# Fitting a minibinder to a Cro/Cl family transcriptional regulator

The binder covers a mostly helical patch of its target, a Cro/Cl family transcriptional regulator from Halomonadaceae. Prolines, valines and a tryptophan give this surface a nonpolar character, with polar and charged side chains among them.

Target sequence: MKKRHDGLLDWIKQASDEQISSTGTTRAYLKQIGYGNKVASPQIAVKVELASSGRVTRRGLRPDDWYVIWPELTASDSPPSNTPKLTPRQTPATTA

Starting minibinder, 85 residues: SNLSPADIALRSAVAYDMLSDLVARAEAGLPEGSPGAEEIERDLVRLLRQLPRSVARAILRGMRRRASSPRGRRVVDRIARRALQ

Folding the sequences together gives this model.
Amino acid sequence: MKKRHDGLLDWIKQASDEQISSTGTTRAYLKQIGYGNKVASPQIAVKVELASSGRVTRRGLRPDDWYVIWPELTASDSPPSNTPKLTPRQTPATTA
Amino acid sequence: SNLSPADIALRSAVAYDMLSDLVARAEAGLPEGSPGAEEIERDLVRLLRQLPRSVARAILRGMRRRASSPRGRRVVDRIARRALQ
Repeated sequence: MKKRHDGLLDWIKQASDEQISSTGTTRAYLKQIGYGNKVASPQIAVKVELASSGRVTRRGLRPDDWYVIWPELTASDSPPSNTPKLTPRQTPATTA
Repeated sequence: SNLSPADIALRSAVAYDMLSDLVARAEAGLPEGSPGAEEIERDLVRLLRQLPRSVARAILRGMRRRASSPRGRRVVDRIARRALQ
């Protein structure tokens, strides 16, 4: 089932050529991910998160398996510190 | 010394891809111990040893849970013995 990533598509519109290059891929390939035609590889997902300063998260780009790839993120989701109040500005909060 | 969170994230991504490949090969019935598979496994063990122990253990456990057959689970267990010593 294809699903748009509107946050990614919006970020691509504002991203500089340098920011796009830092992801290791092209605007065209990232748009295919944004349209839901492709799934970001784990490495691209990390690099997009870094290039967008956390606005687009690797969890959002790989919702079905991020917890297997980056298990350290599950420990940071413990309820006490930042559950529903996490700020998405620099490091987008997990929505799970 | 300490890896940055970005370094951990990237190494975990690479390790996941290598581990998935070895498990998929085993579950497809490809022979164990082929030269290509041995090299991938050696590199994967090295990479997992560079990660925090708790992260490496969790990746291996998660992949073991996702493996669809005893052959895949055996690959994960072998790599875990080598990487988590």

Every structure and binding outcome here is a computed prediction, with no affinity measurement behind it. Each design is made by mutating the template, meaning the best design so far. Mutations always belong to the binder, which meets the target through helices 1 and 3.

## Helix 3 beside target Val68 and Pro71

G62S adds a small polar side chain to helix 3, where Gly62 only grazes target Val68. Is this design predicted to bind more or less avidly than the template?

Prediction: Less avidly. Ser62 settles against Val68, but the extra contact brings no benefit. There may be little room here, or a hydroxyl may be a poor partner for valine's methyl groups.

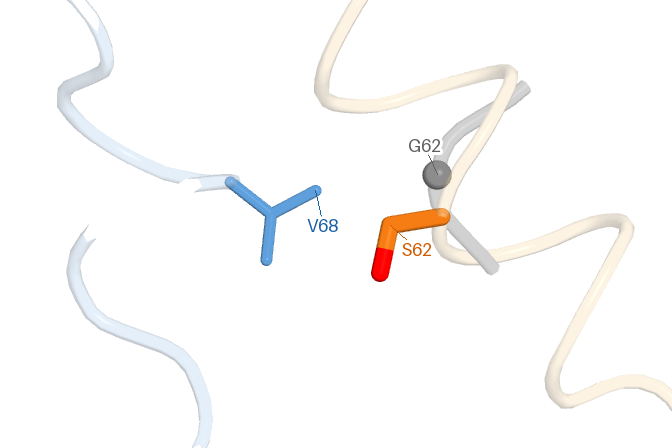
G62S beside target Val68, with the old side chain in gray, the new one in orange and target residues in blue. Only one of the repeated predictions is pictured each time, with dashes for its possible hydrogen bonds; the text follows the consensus of the predictions, so the two can differ.

A58I enlarges Ala58, which rests on target Pro71 one turn earlier in the helix. Does modelled binding rise?

Prediction: No, it falls. Ile58 reaches target Val68 as well as Pro71. Both are chemically suitable partners, but the branched side chain may keep the helix from seating comfortably.

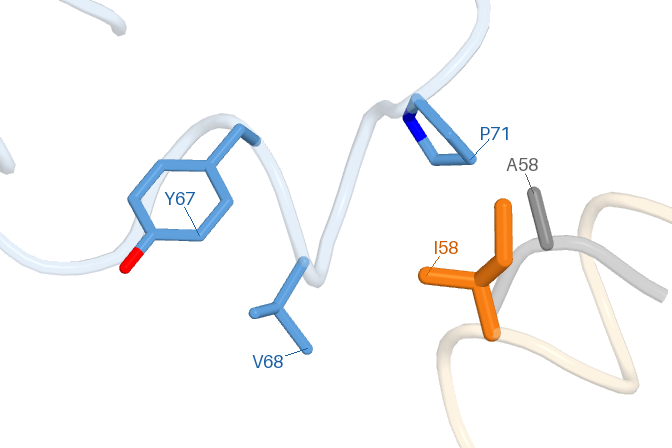
A58I with target Tyr67, Val68 and Pro71.

G62D puts an acid in place of the glycine that brushes target Val68. Is this design expected to be worse at binding than the template?

Prediction: Yes, it is worse. Asp62 presses on Val68, and binder Ala13 gains contact with target Trp70. Both serine and aspartate lose ground, suggesting a cost for added bulk or polarity here. The starting design remains the template.

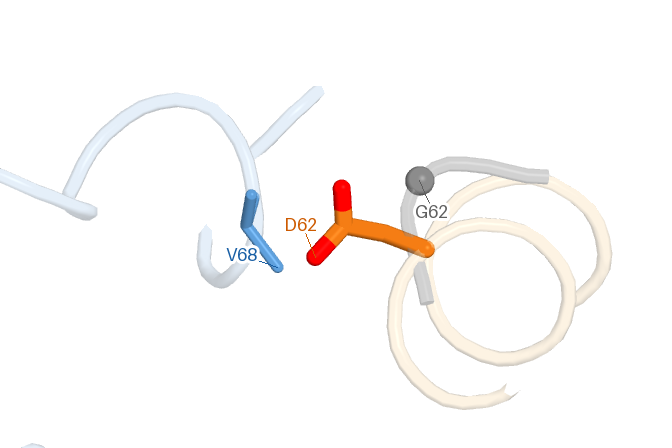
G62D beside target Val68.

## Helix 1 beside target Pro42 and Gln43

V14Y introduces an aromatic ring on helix 1, where Val14 lies against target Gln43. Should we expect it to boost binding?

Prediction: No, expect little change. Tyr14 keeps the Gln43 contact, while binder Asp17 loses its contact with target Pro42. The position seems to have room for a ring without rewarding it, and Val14 stays.

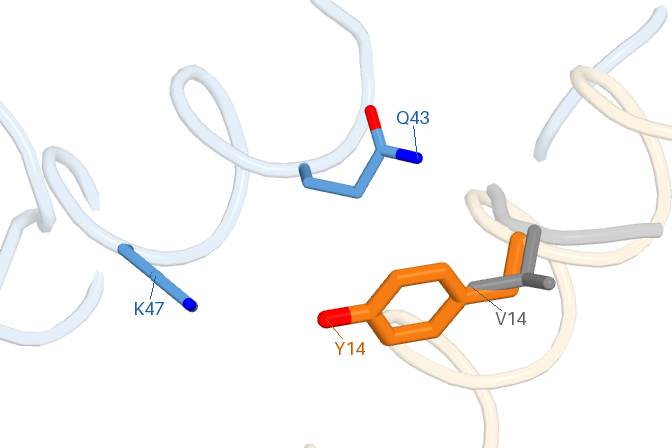
V14Y with target Gln43 and Lys47.

D17E lengthens Asp17, which touches target Pro42, by one methylene group. Does it undermine the template's predicted binding?

Prediction: No, it builds on it. Glu17 lies against target Pro42 and Gln43 and forms hydrogen bonds to the backbone and side chain of Gln43. Binder Leu10 also gains contact with Gln43. Since the charge is unchanged, the likely advantage is reach: the carboxylate can now meet its hydrogen-bond donors. D17E enters the template.

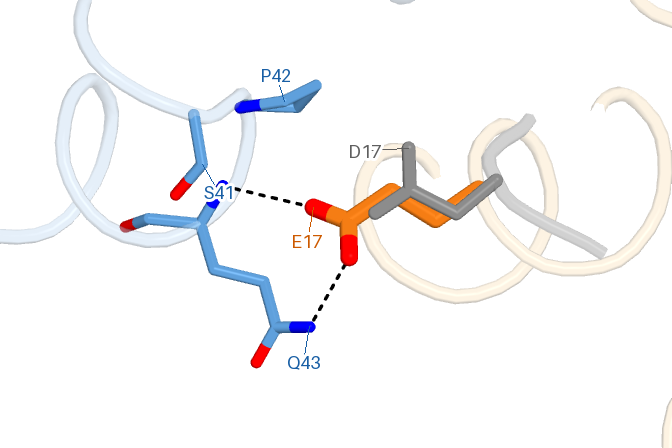
D17E with target Ser41, Pro42 and Gln43.

## Helices 2 and 3

L47A and R66L come together. Leu47, on helix 2, has no lasting target contact, while Arg66, on helix 3, leans on target Val68. Is the design predicted to bind more strongly?

Prediction: Yes, it appears to bind more strongly. Ala47 stays off the target, and Leu66 maintains the Val68 contact. Leucine plausibly suits a valine neighbor better than charged arginine does, but neither mutation is tested alone, so the gain belongs to the pair. Both are carried forward.

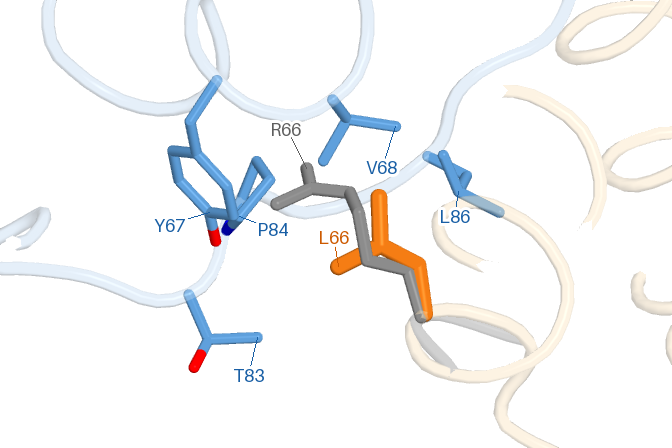
R66L with target Tyr67, Val68, Thr83, Pro84 and Leu86, the old binder laid onto the new pose.

I40M exchanges one nonpolar side chain for another on helix 2, where Ile40 has no stable contact with the target. Would we predict more or less avid binding?

Prediction: About equally avid. Met40 does not engage the target either, which probably explains the indifference. The template keeps Ile40.

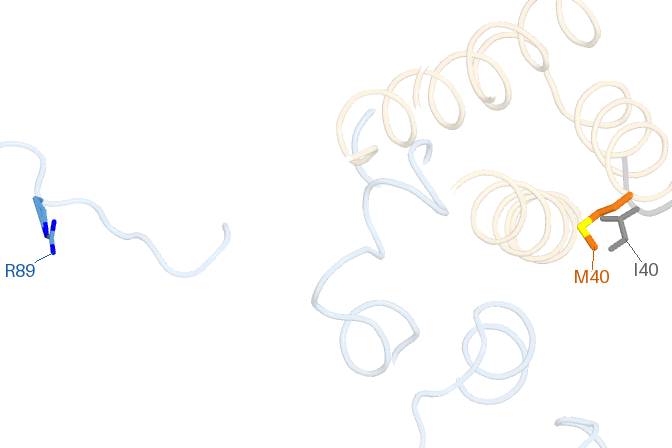
I40M with target Arg89.

## Along helix 1

S12V and D21Y both alter helix 1. Ser12 skims target Ile69 and Trp70, and Asp21 has no regular partner on the target. Does computed binding rise with this pair?

Prediction: No, it falls sharply. The binder can no longer be placed reliably, so its new contacts are unknown. Valine might crowd the surface that serine only skims, but either mutation could be responsible. Neither is kept.

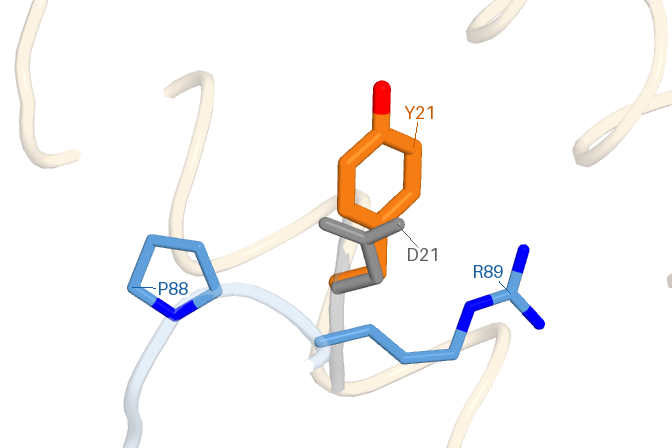
D21Y with target Pro88 and Arg89, the variant laid onto the template's pose.

A13V adds two methyl groups to Ala13, which nestles against target Pro42 and Gln43. Is the design a worse predicted binder than the template?

Prediction: Yes, it is far worse. Val13 touches target Pro42 and Trp70 but leaves Gln43. Binder Val14 also loses Gln43, and binder Tyr16 loses both its Pro42 contact and its hydrogen bond to target Asp65, although binder Val55 gains contact with target Glu72. The extra bulk appears to shift helix 1, costing its neighbors their partners.

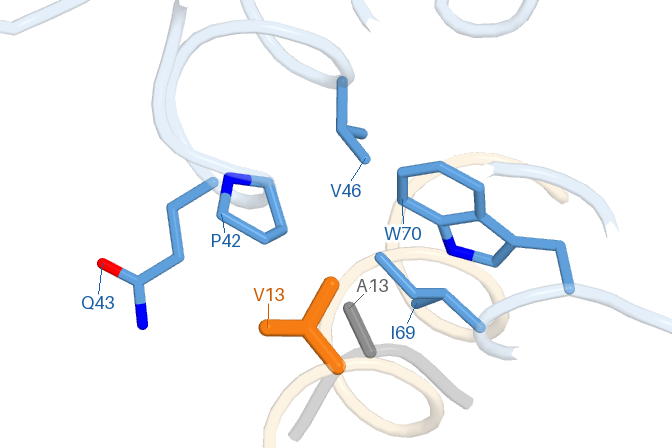
A13V among target Pro42, Gln43, Val46, Ile69 and Trp70.

E17K reverses the charge of Glu17, which rests on target Pro42 and Gln43 and hydrogen-bonds to the latter. Does it undermine the template's modelled hold on the target?

Prediction: Yes, it undermines it severely. Lys17 makes no sustained target contact. Its ammonium group cannot accept hydrogen bonds as a carboxylate does, which likely explains why length alone is not enough.

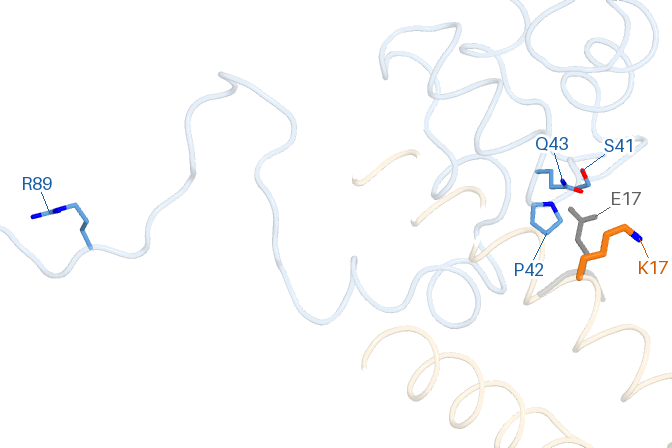
E17K with target Ser41, Pro42, Gln43 and Arg89.

A24K places a positive charge farther along helix 1, where Ala24 has no consistent target contact. Is this design predicted to bind more strongly?

Prediction: No, it appears comparable. Lys24 finds no lasting partner either, so the position probably lies outside the working interface. The template is unchanged.

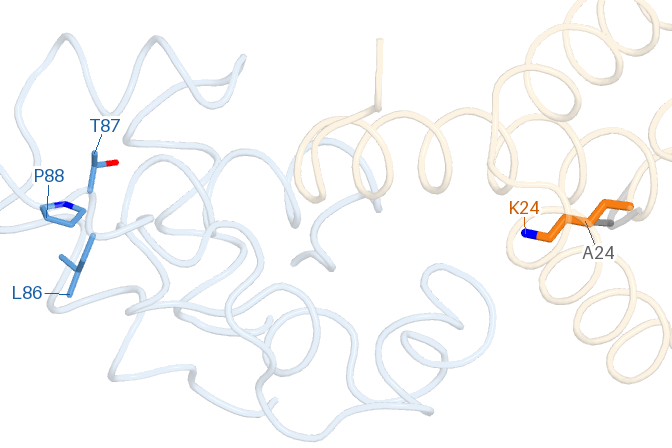
A24K with target Leu86, Thr87 and Pro88.

## Around target Trp70, Pro71 and Glu72

V55I adds a carbon to Val55 on helix 3, which in the current template only lightly touches target Pro71 and Glu72. Should we expect a boost in binding?

Prediction: Yes, a boost is likely. Ile55 now sits firmly against both residues. It probably fills a small gap beside the proline ring while keeping valine's branched, nonpolar character. V55I joins the template.

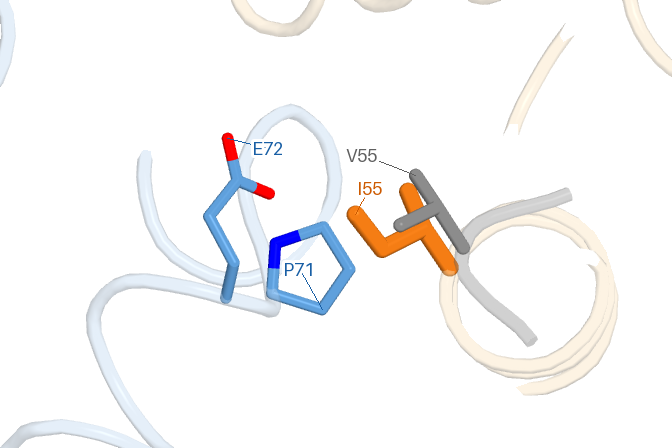
V55I with target Pro71 and Glu72.

A9D brings an acid to helix 1, where Ala9 sits against target Val46 and hydrogen-bonds through its backbone to target Trp70. Is it expected to undermine the template's binding?

Prediction: Yes, and by a wide margin. No dependable bound arrangement emerges. A plausible reason is that a carboxylate must shed water to fit beside valine and tryptophan, and gets little in return.

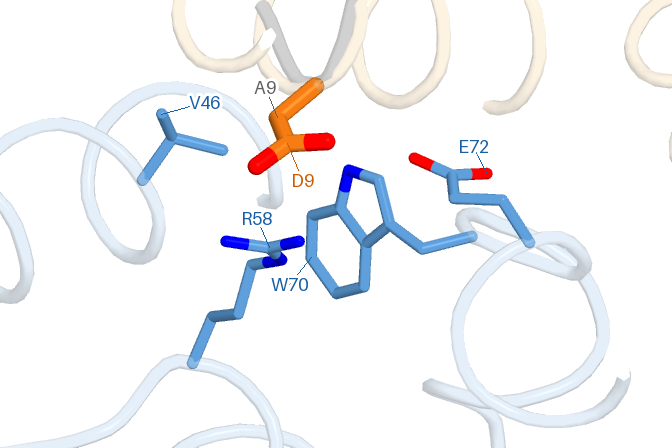
A9D with target Val46, Arg58, Trp70 and Glu72, the variant laid onto the template's pose.

A13F and I55E change both contacting helices at once. Ala13 meets target Pro42 and Gln43, while Ile55 covers target Pro71 and Glu72. Is the design predicted to bind more or less avidly?

Prediction: Far less avidly. Its position on the target becomes uncertain. Phenylalanine may overfill a site where even valine fares badly, and Glu55 may be repelled by target Glu72, but this design cannot separate the two effects.

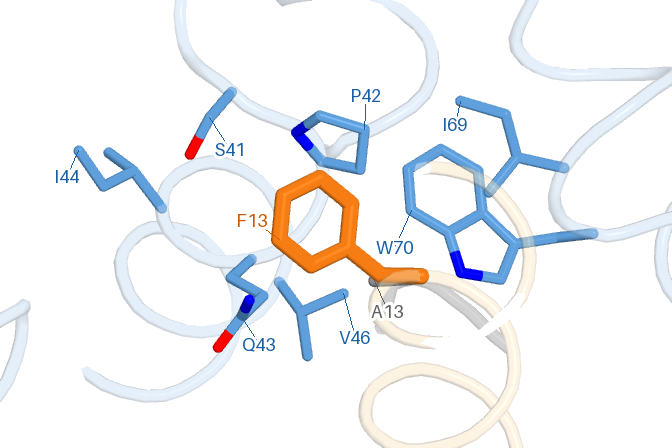
A13F with target Pro42, Gln43, Val46, Trp70 and their neighbors, the variant laid onto the template's pose.

## Helix 1 over target Gln43 and Val46

E17R substitutes arginine for the glutamate that contacts target Pro42 and Gln43 and hydrogen-bonds to the backbone and side chain of Gln43. Does predicted binding rise?

Prediction: No, it falls. Arg17 keeps the Pro42 contact and a hydrogen bond to Gln43, but loses the backbone bond and the close fit against Gln43. Binder Tyr16 also loses contact with Pro42. The interactions that survive may explain why arginine costs less than lysine.

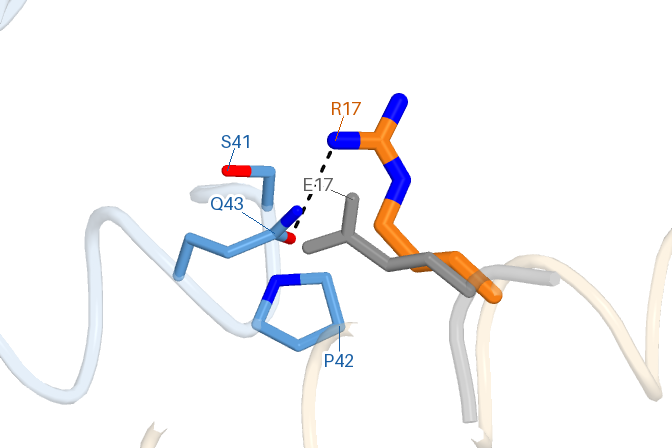
E17R with target Ser41, Pro42 and Gln43.

A9Q gives a longer, polar but uncharged side chain to Ala9, which rests on target Val46 and bonds through its backbone to target Trp70. Should we expect it to boost binding?

Prediction: No, expect a steep decline. As with aspartate, the binder finds no reliable placement on the target. Charge therefore seems not to be the whole problem: this site probably accommodates a larger polar group poorly even when it is neutral.

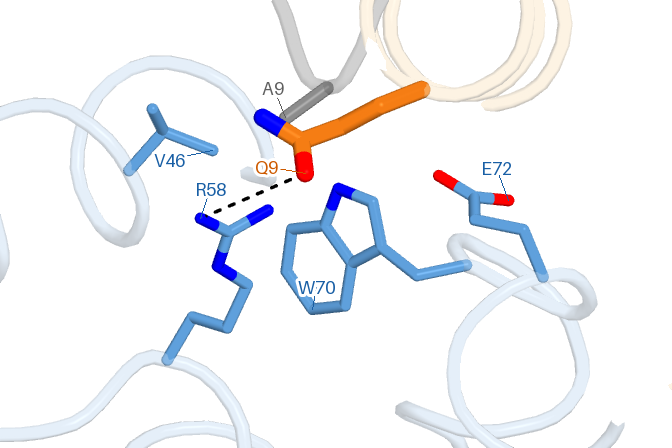
A9Q with target Val46, Arg58, Trp70 and Glu72.

I8A and A9M alter adjacent residues. Ile8 just brushes target Glu72, while Ala9 contacts target Val46 and makes its backbone hydrogen bond to target Trp70. Is this design expected to bind worse than the template?

Prediction: Yes, it is worse. Ala8 has no persistent target contact. Met9 keeps alanine's interactions and also reaches target Leu50 and Arg58, so the contacts do not readily explain the decline. Crowding at position 9 or the loss of Ile8 could contribute, and neither mutation is kept.

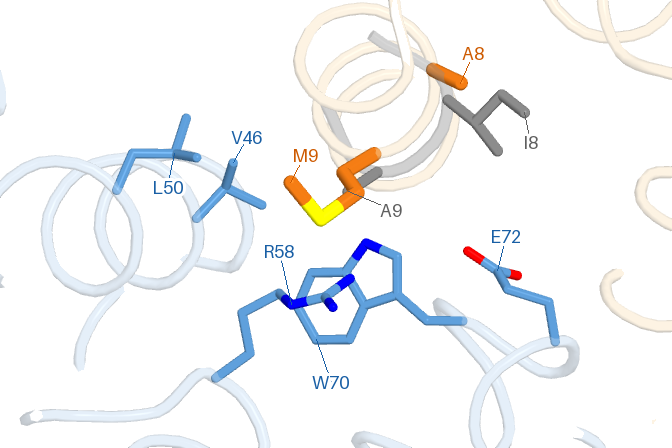
A9M and I8A with target Val46, Leu50, Arg58, Trp70 and Glu72.

## The whole interface

The best design carries D17E, L47A, V55I and R66L. It is predicted to bind far better than the starting design, and its interface is modelled with confidence.

Final sequence: SNLSPADIALRSAVAYEMLSDLVARAEAGLPEGSPGAEEIERDLVRALRQLPRSIARAILRGMRRLASSPRGRRVVDRIARRALQ

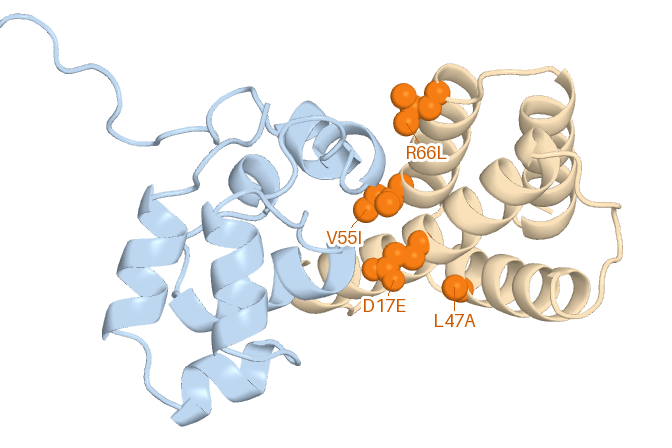
The final complex, with the target in pale blue, the binder in pale orange and the side chains that differ from the start as orange spheres.

On binder helix 1, the predictions favor alanine at positions 9 and 13, close against target Val46 and Pro42 respectively. Every design that enlarges either residue fares worse. Position 17 does best with glutamate, whose carboxylate reaches both the backbone and side chain of target Gln43. Aspartate seems too short, while arginine and especially lysine lose ground. Binder Ala6, Leu10 and Val14 extend the contact over target Leu50, Val46, Lys47 and Gln43. Binder Tyr16, never varied here, lies against target Pro42, Val68 and Ile69 and hydrogen-bonds to target Asp65.

On binder helix 3, the predictions favor a nonpolar face of well-matched size: Ile55 against target Pro71 and Glu72, Ala58 and Ile59 on that same proline, and Leu66, adopted together with Ala47, against target Val68. They argue against isoleucine at position 58 and against serine or aspartate in place of Gly62, even though each adds contact. Overall, the favored binder keeps small side chains where its helices lie close to the target, and uses longer ones where there appears to be a gap to fill or a hydrogen-bond partner within reach.